# Mutating a minibinder against a Mur ligase C-terminal domain

The starting design is a 71-residue minibinder that lays two helices against its target, a Mur ligase C-terminal domain-containing protein from Alphaproteobacteria. All structures and binding outcomes here are computed predictions, not laboratory measurements.

Target: MENYLKNLDKLQGVPGRLEHIGTHSTGAPIVIDYAHTPDALKNILMSLRPHVKGKLVCVFGAGGDRDREKRPFMGKIASGLADLTIVTDDNPRSESPSAIREEIMKGCPSAQNVGGRPEAIRLGLSKLSDGDLLVIAGKGHETGQEIGDATIPFNDAAFVSTQLNDVVGRAP

Starting design: SEELREEILSIQDKMNDISMKYIARNQAVEKAGGPSPEAMKKERELAKEEKKLYAELVKALKKAKKELANQ

Backbone model:
């Protein structure tokens, strides 16, 4: 059980990157990272791969009103390095979330296209078995999702915590 | 207002329904070993529905932000 946590502690990076935020009932760790460029996503997936004996599951998206050309490259990188790729929403801002996801999907046409970050994370959690790892990329410790010019409260780690409590039936 | 909160929740519920339909589409793509013409058509239909709902959500959130600023 602690082997995955000790191996995660050996990962290179700034404190708070590739941060372990929970452990699925199967023993699979869940980590978050701020990676939101093709190179950053590549680096975290390559860093994680040696520590994952089973499936490396990656949940990520791209921001709206930002560089669009990176989106297919991020898809290609994720699908090439992760065993299961789930493309979801980040901060859509003024762009249609499905349009952003479609551009990412050009690089990973067989990936899971899932709007709604909560549903994408639920799907990722549902796919975990012993030896797997879930990484949720793009937001890191952000506490909101930018929708239009508004910010809706949302934090990856907090949401995962609610799902792990529901899944394992933990008392508060 | 309560009406506005109910509107936002209703839009989010409808967008969640679209998310579930994307999951069904993803299952079909996985079974076929890649996207089919039917899966691509379904994706385009879902994207069109989502675009409309997202525009409504953005408008509703803008109103909600304005109301909170007045309190």
């Amino acid at each position: 059980m602690e082997n995955y946590l000790k191996n995660l502690d050996k990962l290179q990076g700034v404190p708070g990157r590739l941060e372990h935020i929970g452990t699925h009932s199967t023993g699979a760790p869940i980590v978050i990272d701020y990676a939101h460029t093709p190179d950053a996503l590549k680096n975290i997936l390559m860093s994680l791969r040696p520590h994952v004996k089973g499936k490396l599951v990656c949940v990520f998206g791209a921001g709206g009103d930002r560089d669009r050309e990176k989106r297919p490259f991020m898809g290609k990188i994720a699908s090439g390095l992760a065993d299961l790729t789930i493309v979801t929403d980040d901060n859509p801002r003024s762009e249609s979330p499905s349009a952003i996801r479609e551009e990412i999907m050009k690089g990973c046409p067989s990936a899971q296209n899932v709007g709604g970050r909560p549903e994408a994370i639920r799907l990722g959690l549902s796919k975990l078995s012993d030896g797997d790892l879930l990484v949720i990329a793009g937001k890191g410790h952000e506490t909101g999702q930018e929708i239009g010019d508004a910010t809706i409260p949302f934090n990856d780690a907090a949401f995962v915590s609610t799902q792990l409590n529901d899944v394992v039936g933990r008392a508060p | 207002s309560e009406e506005l909160r109910e509107e936002i929740l209703s839009i989010q519920d409808k967008m969640n329904d679209i998310s579930m339909k994307y999951i069904a589409r993803n299952q079909a793509v996985e079974k076929a070993g890649g996207p089919s013409p039917e899966a691509m058509k379904k994706e385009r239909e879902l994207a069109k529905e989502e675009k409309k709902l997202y525009a409504e959500l953005v408008k509703a959130l803008k109103k909600a932000k304005k109301e909170l600023a007045n309190q």

On binder helix 1, Asn16, Ser19, Tyr22 and Asn26 follow the target from Glu119 back to Gln112, with Tyr22 also reaching Arg101. On helix 2, Glu50 pairs with target Arg101, while Tyr54, Leu57, Val58, Leu61 and Lys65 cover the target's strands and turn from Ile147 to Ile152. Throughout, residues numbered above 71 belong to the target. Each trial is compared with the baseline, the best design so far.

## Trial 1

Q: What does K51N, on helix 2, do?

A: It is predicted to boost binding and joins the baseline. Lys51 only grazes target Ser96, whereas Asn51 hydrogen-bonds to both Ser96 and Ser98. A short amide seems to suit these hydroxyls better than a long, flexible lysine, even though binder Tyr22 stops packing against Asn113.

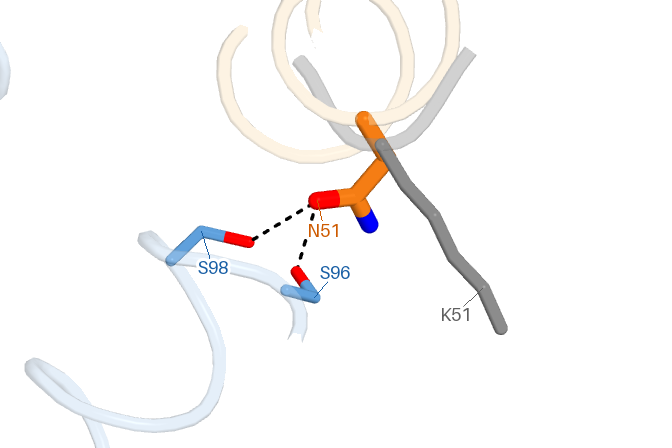
K51N beside target Ser96 and Ser98, with the old side chain gray, the new one orange and target residues blue. Only one of the repeated predictions is pictured each time, with dashes for its possible hydrogen bonds; the description keeps to bonds found in a majority of the models.

## Trial 2

Q: How do M20T and E30F fare together on helix 1?

A: The pair underperforms in silico. Met20 rests against target Glu119 and Glu30 hydrogen-bonds to Gln112, but neither replacement holds a lasting contact. Threonine may lack the reach, and phenylalanine has no polar group to offer. Either loss could be responsible.

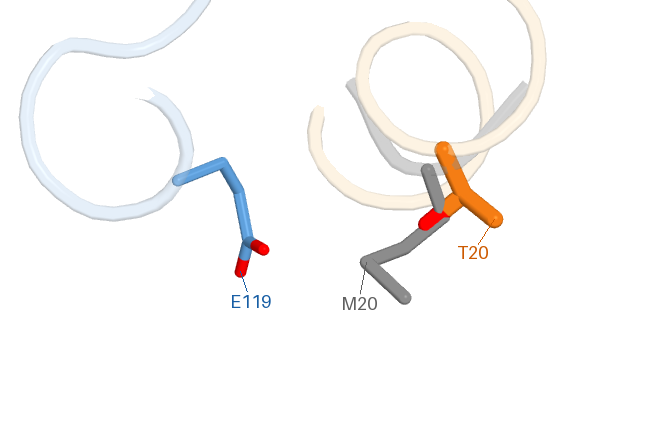
M20T beside target Glu119.

## Trial 3

Q: What if Y22H puts a smaller ring on helix 1?

A: The variant is predicted to bind more weakly. Tyr22 hydrogen-bonds to target Arg101, while histidine merely brushes Arg101, Asn113 and Gly115. Binder Met20 also loses Glu119. The likely cost is giving up a hydrogen bond without forming another.

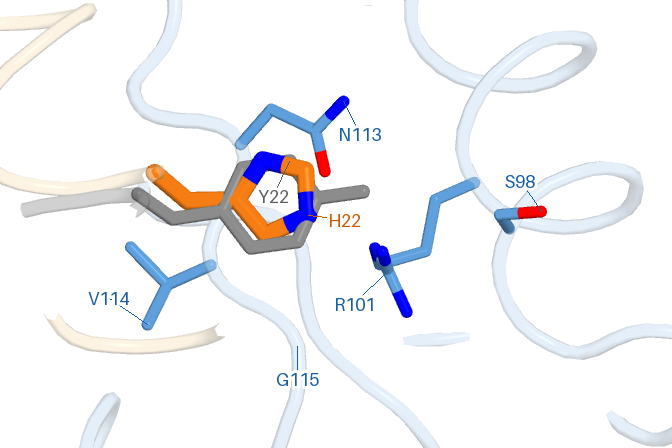
Y22H among target Ser98, Arg101, Asn113, Val114 and Gly115.

## Trial 4

Q: What follows when M20W and L57F add an aromatic ring to each helix?

A: They are predicted to diminish binding sharply. Trp20 still lies against target Glu119 and Phe57 against Ile147, and binder Tyr22 even regains Asn113. The contacts do not explain the drop, though either bulky ring might fit awkwardly.

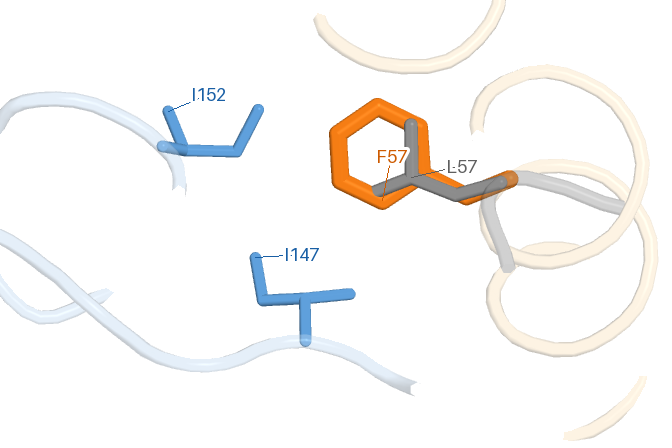
L57F beside target Ile147 and Ile152.

## Trial 5

Q: How does the design respond to Y22E on helix 1 with E50L on helix 2?

A: It underperforms badly in silico and cannot be placed reliably on the target. In the baseline, both positions engage target Arg101, Tyr22 by a hydrogen bond and Glu50 by a salt bridge. Leucine cannot form that bridge, and a glutamate at 22 apparently does not compensate.

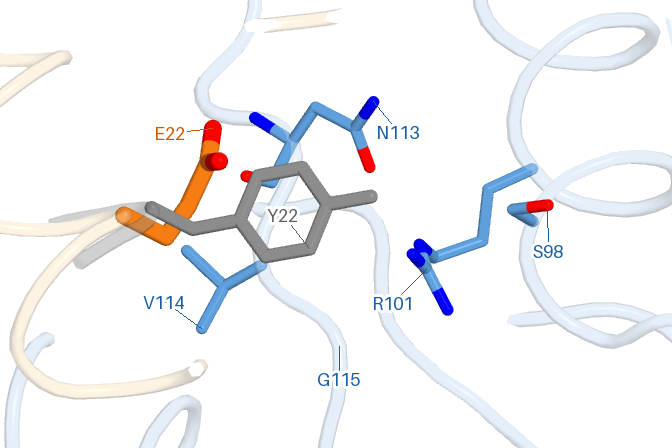
Y22E, laid onto the baseline pose, with target Ser98, Arg101, Asn113, Val114 and Gly115.

## Trial 6

Q: What about E50Q, which keeps the shape but removes the charge?

A: This variant is predicted to bind far more weakly, and its pose is uncertain. Glu50 sits near the like-charged target Asp89, so a neutral amide could ease repulsion. The salt bridge to Arg101 appears to be worth much more than that relief.

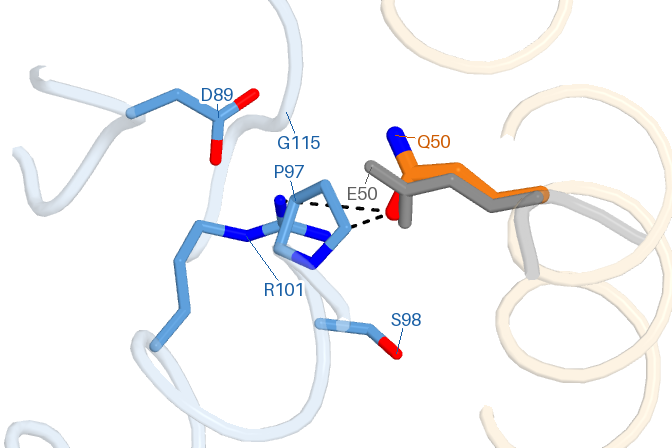
E50Q among target Asp89, Pro97, Ser98, Arg101 and Gly115.

## Trial 7

Q: What happens with N51T and L57A, both on helix 2?

A: Together they are predicted to diminish binding greatly, leaving no dependable pose. Asn51 links target Ser96 and Ser98, and Leu57 covers Ile147. Threonine may miss the serines and alanine offers little hydrophobic surface, but the two effects cannot be separated.

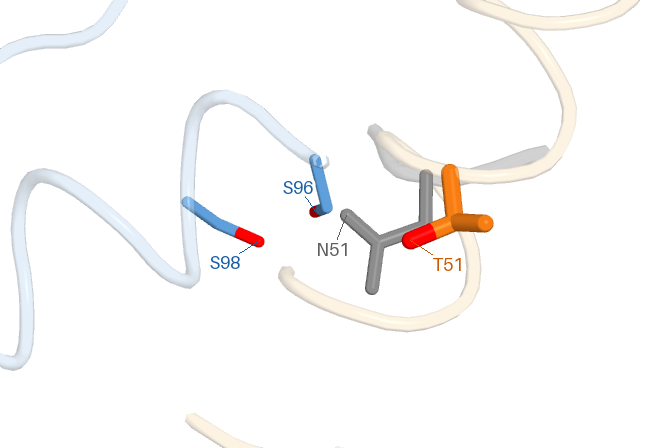
N51T beside target Ser96 and Ser98.

## Trial 8

Q: How do N26H and K65H, one histidine on each helix, perform?

A: They underperform in silico. His26 still leans on target Gln112 but lacks asparagine's hydrogen bonds to that residue and the Asn113 backbone. His65 gives up lysine's bond to the Asp149 backbone and finds no steady partner. Lost hydrogen bonding at either site is a plausible cause.

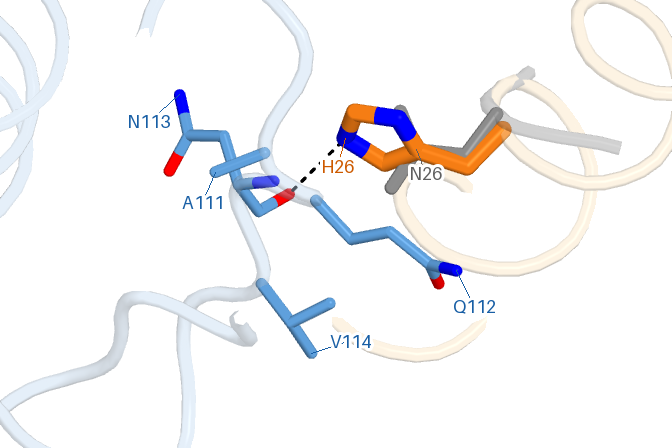
N26H near target Ala111, Gln112, Asn113 and Val114.

## Trial 9

Q: What does the charge reversal E43K do on helix 2?

A: The design is predicted to bind much more weakly, with no clear placement. Glu43 hydrogen-bonds to target Asn113. Lysine cannot accept a hydrogen bond as glutamate does, which may matter, although one contact hardly explains so large a fall.

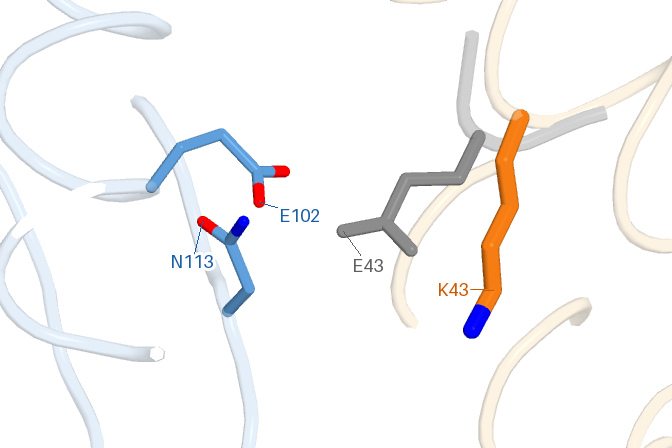
E43K beside target Glu102 and Asn113.

## Trial 10

Q: How does a flexible, nonpolar side chain fare in E50M?

A: It underperforms severely in silico, and no trustworthy pose emerges. Methionine has roughly the reach of glutamate but no charge to pair with target Arg101. As with glutamine, the missing salt bridge is the likely reason.

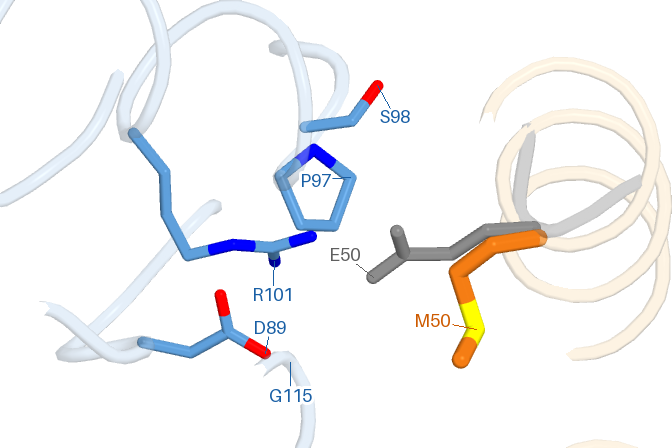
E50M, laid onto the baseline pose, with target Asp89, Pro97, Ser98, Arg101 and Gly115.

## Trial 11

Q: What comes of S19Q on helix 1 and K65I on helix 2?

A: The pair is predicted to diminish binding. Gln19 keeps the hydrogen bond to the target's Gly115 backbone but packs against Gly115 instead of Glu119. Ile65 trades the Asp149 backbone bond for contact with Ala150. Elsewhere, binder Tyr22 gains Asn113, Met20 loses Glu119, and Asn26 loses its bond to Gln112. The new packing apparently does not repay these losses.

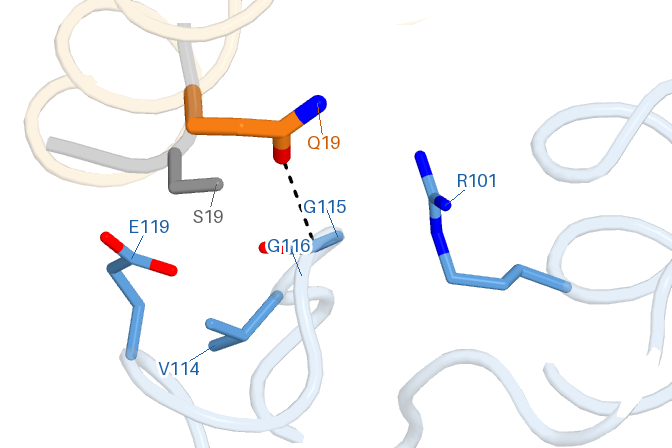
S19Q among target Arg101, Val114, Gly115, Gly116 and Glu119.

## Trial 12

Q: What is the effect of K14E and N26A on helix 1?

A: The variant outperforms the baseline in silico, and both mutations are carried forward. Position 14 has no steady target contact before or after. Ala26 still touches target Gln112 but forfeits the hydrogen bonds to Gln112 and Asn113, while binder Tyr22 gains packing against Val114. The contacts give no clear explanation. Alanine's preference for helices or the altered charge could contribute.

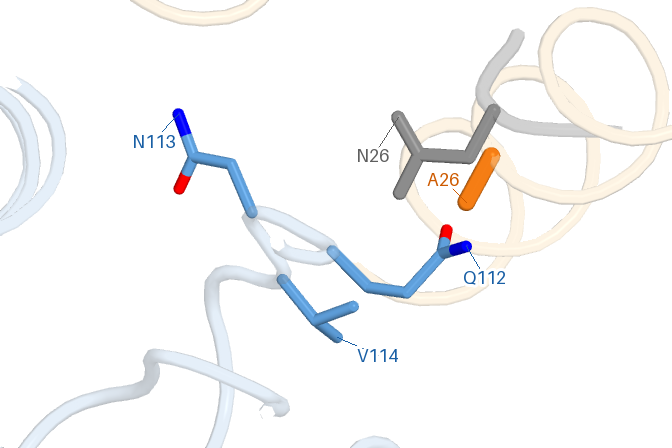
N26A beside target Gln112, Asn113 and Val114.

## Trial 13

Q: What if E50P places proline within helix 2?

A: It is predicted to diminish binding steeply, and the pose becomes unreliable. Like the other replacements here, proline cannot form the salt bridge to target Arg101. It also lacks a backbone amide hydrogen and may distort the helix.

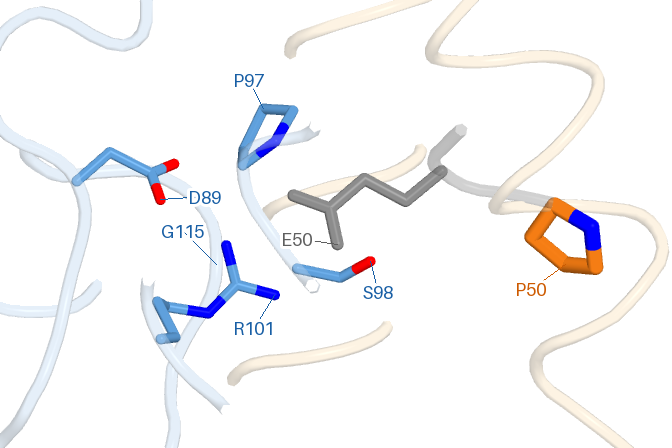
E50P, laid onto the baseline pose, with target Asp89, Pro97, Ser98, Arg101 and Gly115.

## Trial 14

Q: How does N16R, on helix 1, compare?

A: The design is predicted to bind more tightly and becomes the baseline. Asn16 scarcely reaches target Glu119, whereas Arg16 lies against it and forms a salt bridge. Arginine's length and positive charge probably both suit this acidic spot on the target's helix.

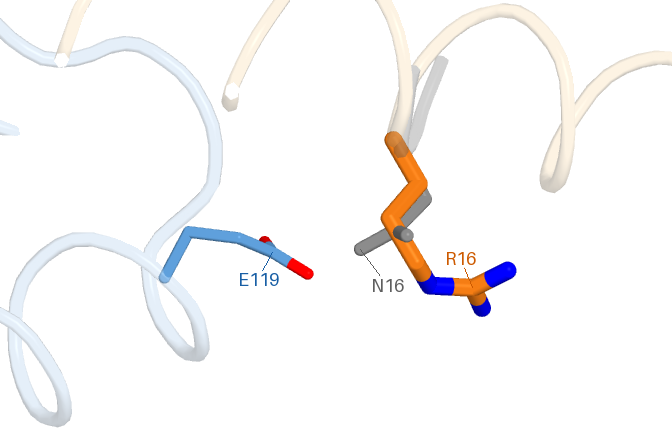
N16R beside target Glu119.

## Trial 15

Q: What about another arginine one turn along, S19R?

A: It underperforms heavily in silico, with no settled pose. Ser19 hydrogen-bonds to the target's Gly115 backbone and nestles against Glu119. A site so close to the backbone may lack room for arginine, despite the nearby negative charge.

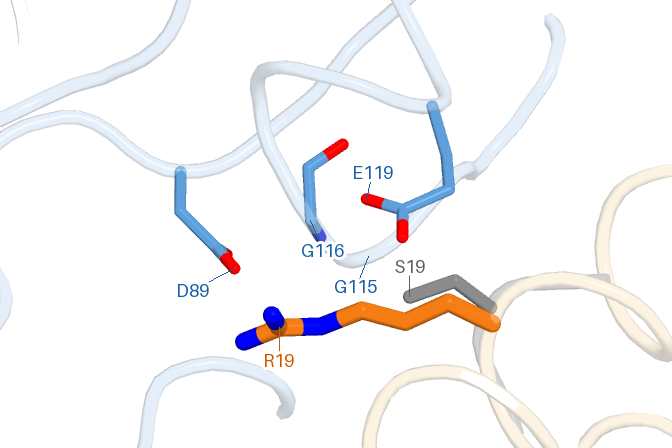
S19R among target Asp89, Gly115, Gly116 and Glu119.

## Trial 16

Q: What happens when Y22Q accompanies A26N, a return to asparagine?

A: The pair is predicted to boost binding, and both enter the baseline. Position 22 exchanges its bond to target Arg101 and its packing against Val114 and Gly115 for a hydrogen bond to the Gly115 backbone. Asn26 recovers its bonds to Gln112 and the Asn113 backbone. These gains seem to outweigh losing binder Ile23's contact with Glu119 and Glu30's salt bridge to Lys127, but neither mutation can be credited alone.

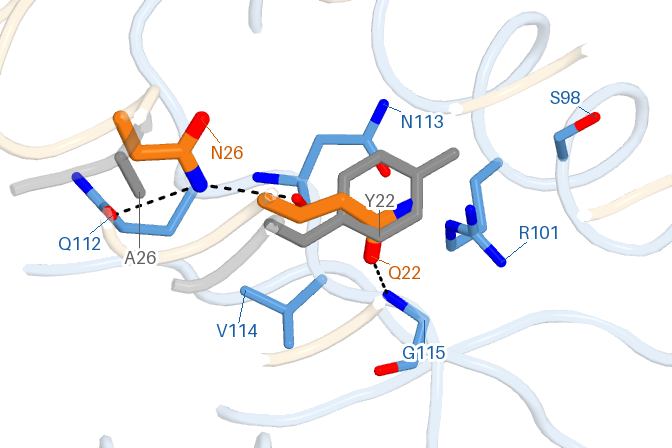
Y22Q and A26N with target Ser98, Arg101, Gln112, Asn113, Val114 and Gly115.

## Trial 17

Q: What does Y54L do in the middle of helix 2?

A: The variant is predicted to bind far more weakly. Leucine keeps contact with target Pro97 and Ile147 but loses Pro92 and the hydrogen bond to the Arg93 backbone. Nearby, binder Asn51 loses Ser98, Leu57 loses Ile147 and Val58 loses Gly148. Lys62 gains a salt bridge to Asp149, while Arg16 nears the like-charged Arg122. These scattered shifts suggest that tyrosine helps seat the whole helix.

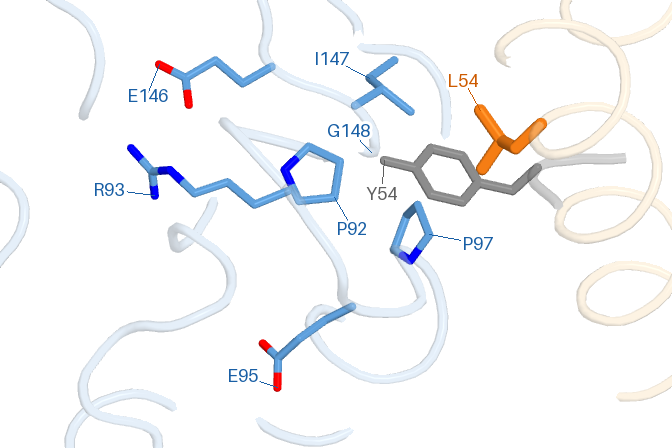
Y54L among target Pro92, Arg93, Glu95, Pro97, Glu146, Ile147 and Gly148.

## Trial 18

Q: How does R16P affect helix 1?

A: It is predicted to diminish binding drastically, leaving the binder's placement unresolved. Proline cannot reproduce arginine's reach or salt bridge to target Glu119, and it may also kink the helix.

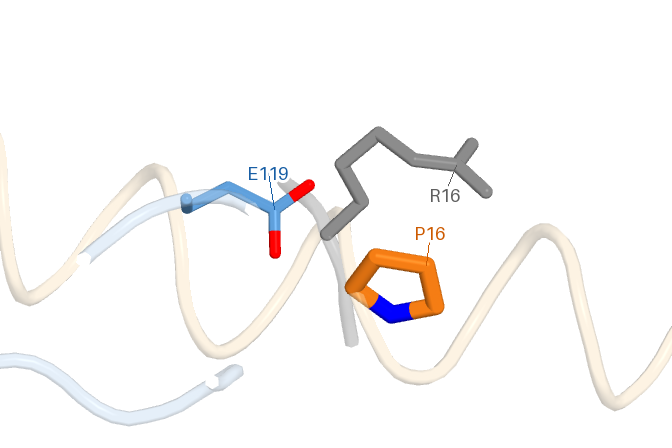
R16P, laid onto the baseline pose, with target Glu119.

## The best design

The design from trial 16 ranks highest and far outperforms the start in silico. It carries K14E, N16R, Y22Q and K51N, and its interface is predicted with confidence.

Sequence: SEELREEILSIQDEMRDISMKQIARNQAVEKAGGPSPEAMKKERELAKEENKLYAELVKALKKAKKELANQ

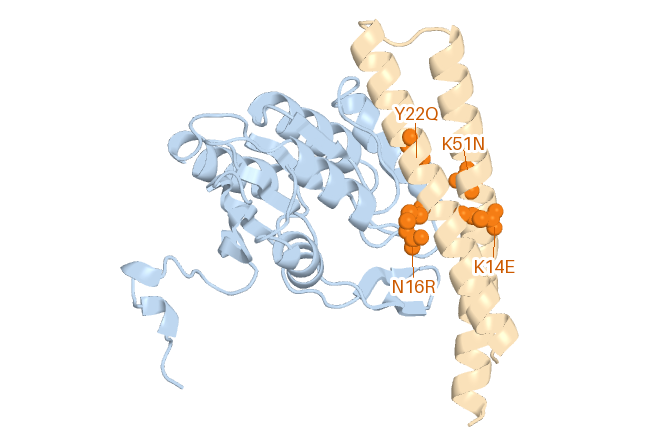
The final complex, with the target pale blue, the binder pale orange and side chains that differ from the start as orange spheres.

## What this target wants from a binder

On helix 2, the predictions favor glutamate at 50 to pair with target Arg101, and tyrosine at 54 to span Pro92, Pro97 and Ile147 while bonding to the Arg93 backbone. Asparagine at 51 suits Ser96 and Ser98. The best design also keeps aliphatic residues at 57, 58 and 61 around Ile147, and lysine at 65 for the Asp149 backbone, though none of these is tested alone.

On helix 1, they favor arginine at 16 opposite target Glu119 and a small serine at 19. Glutamine at 22 and asparagine at 26 do well together, bonding to the exposed backbone of Gly115 and Asn113.

The predictions argue against removing the charge at 50, placing proline within either helix, and using arginine at 19, histidine at 22, lysine at 43 or leucine at 54. Large aromatic rings at 20 and 57 are also disfavored, at least in combination.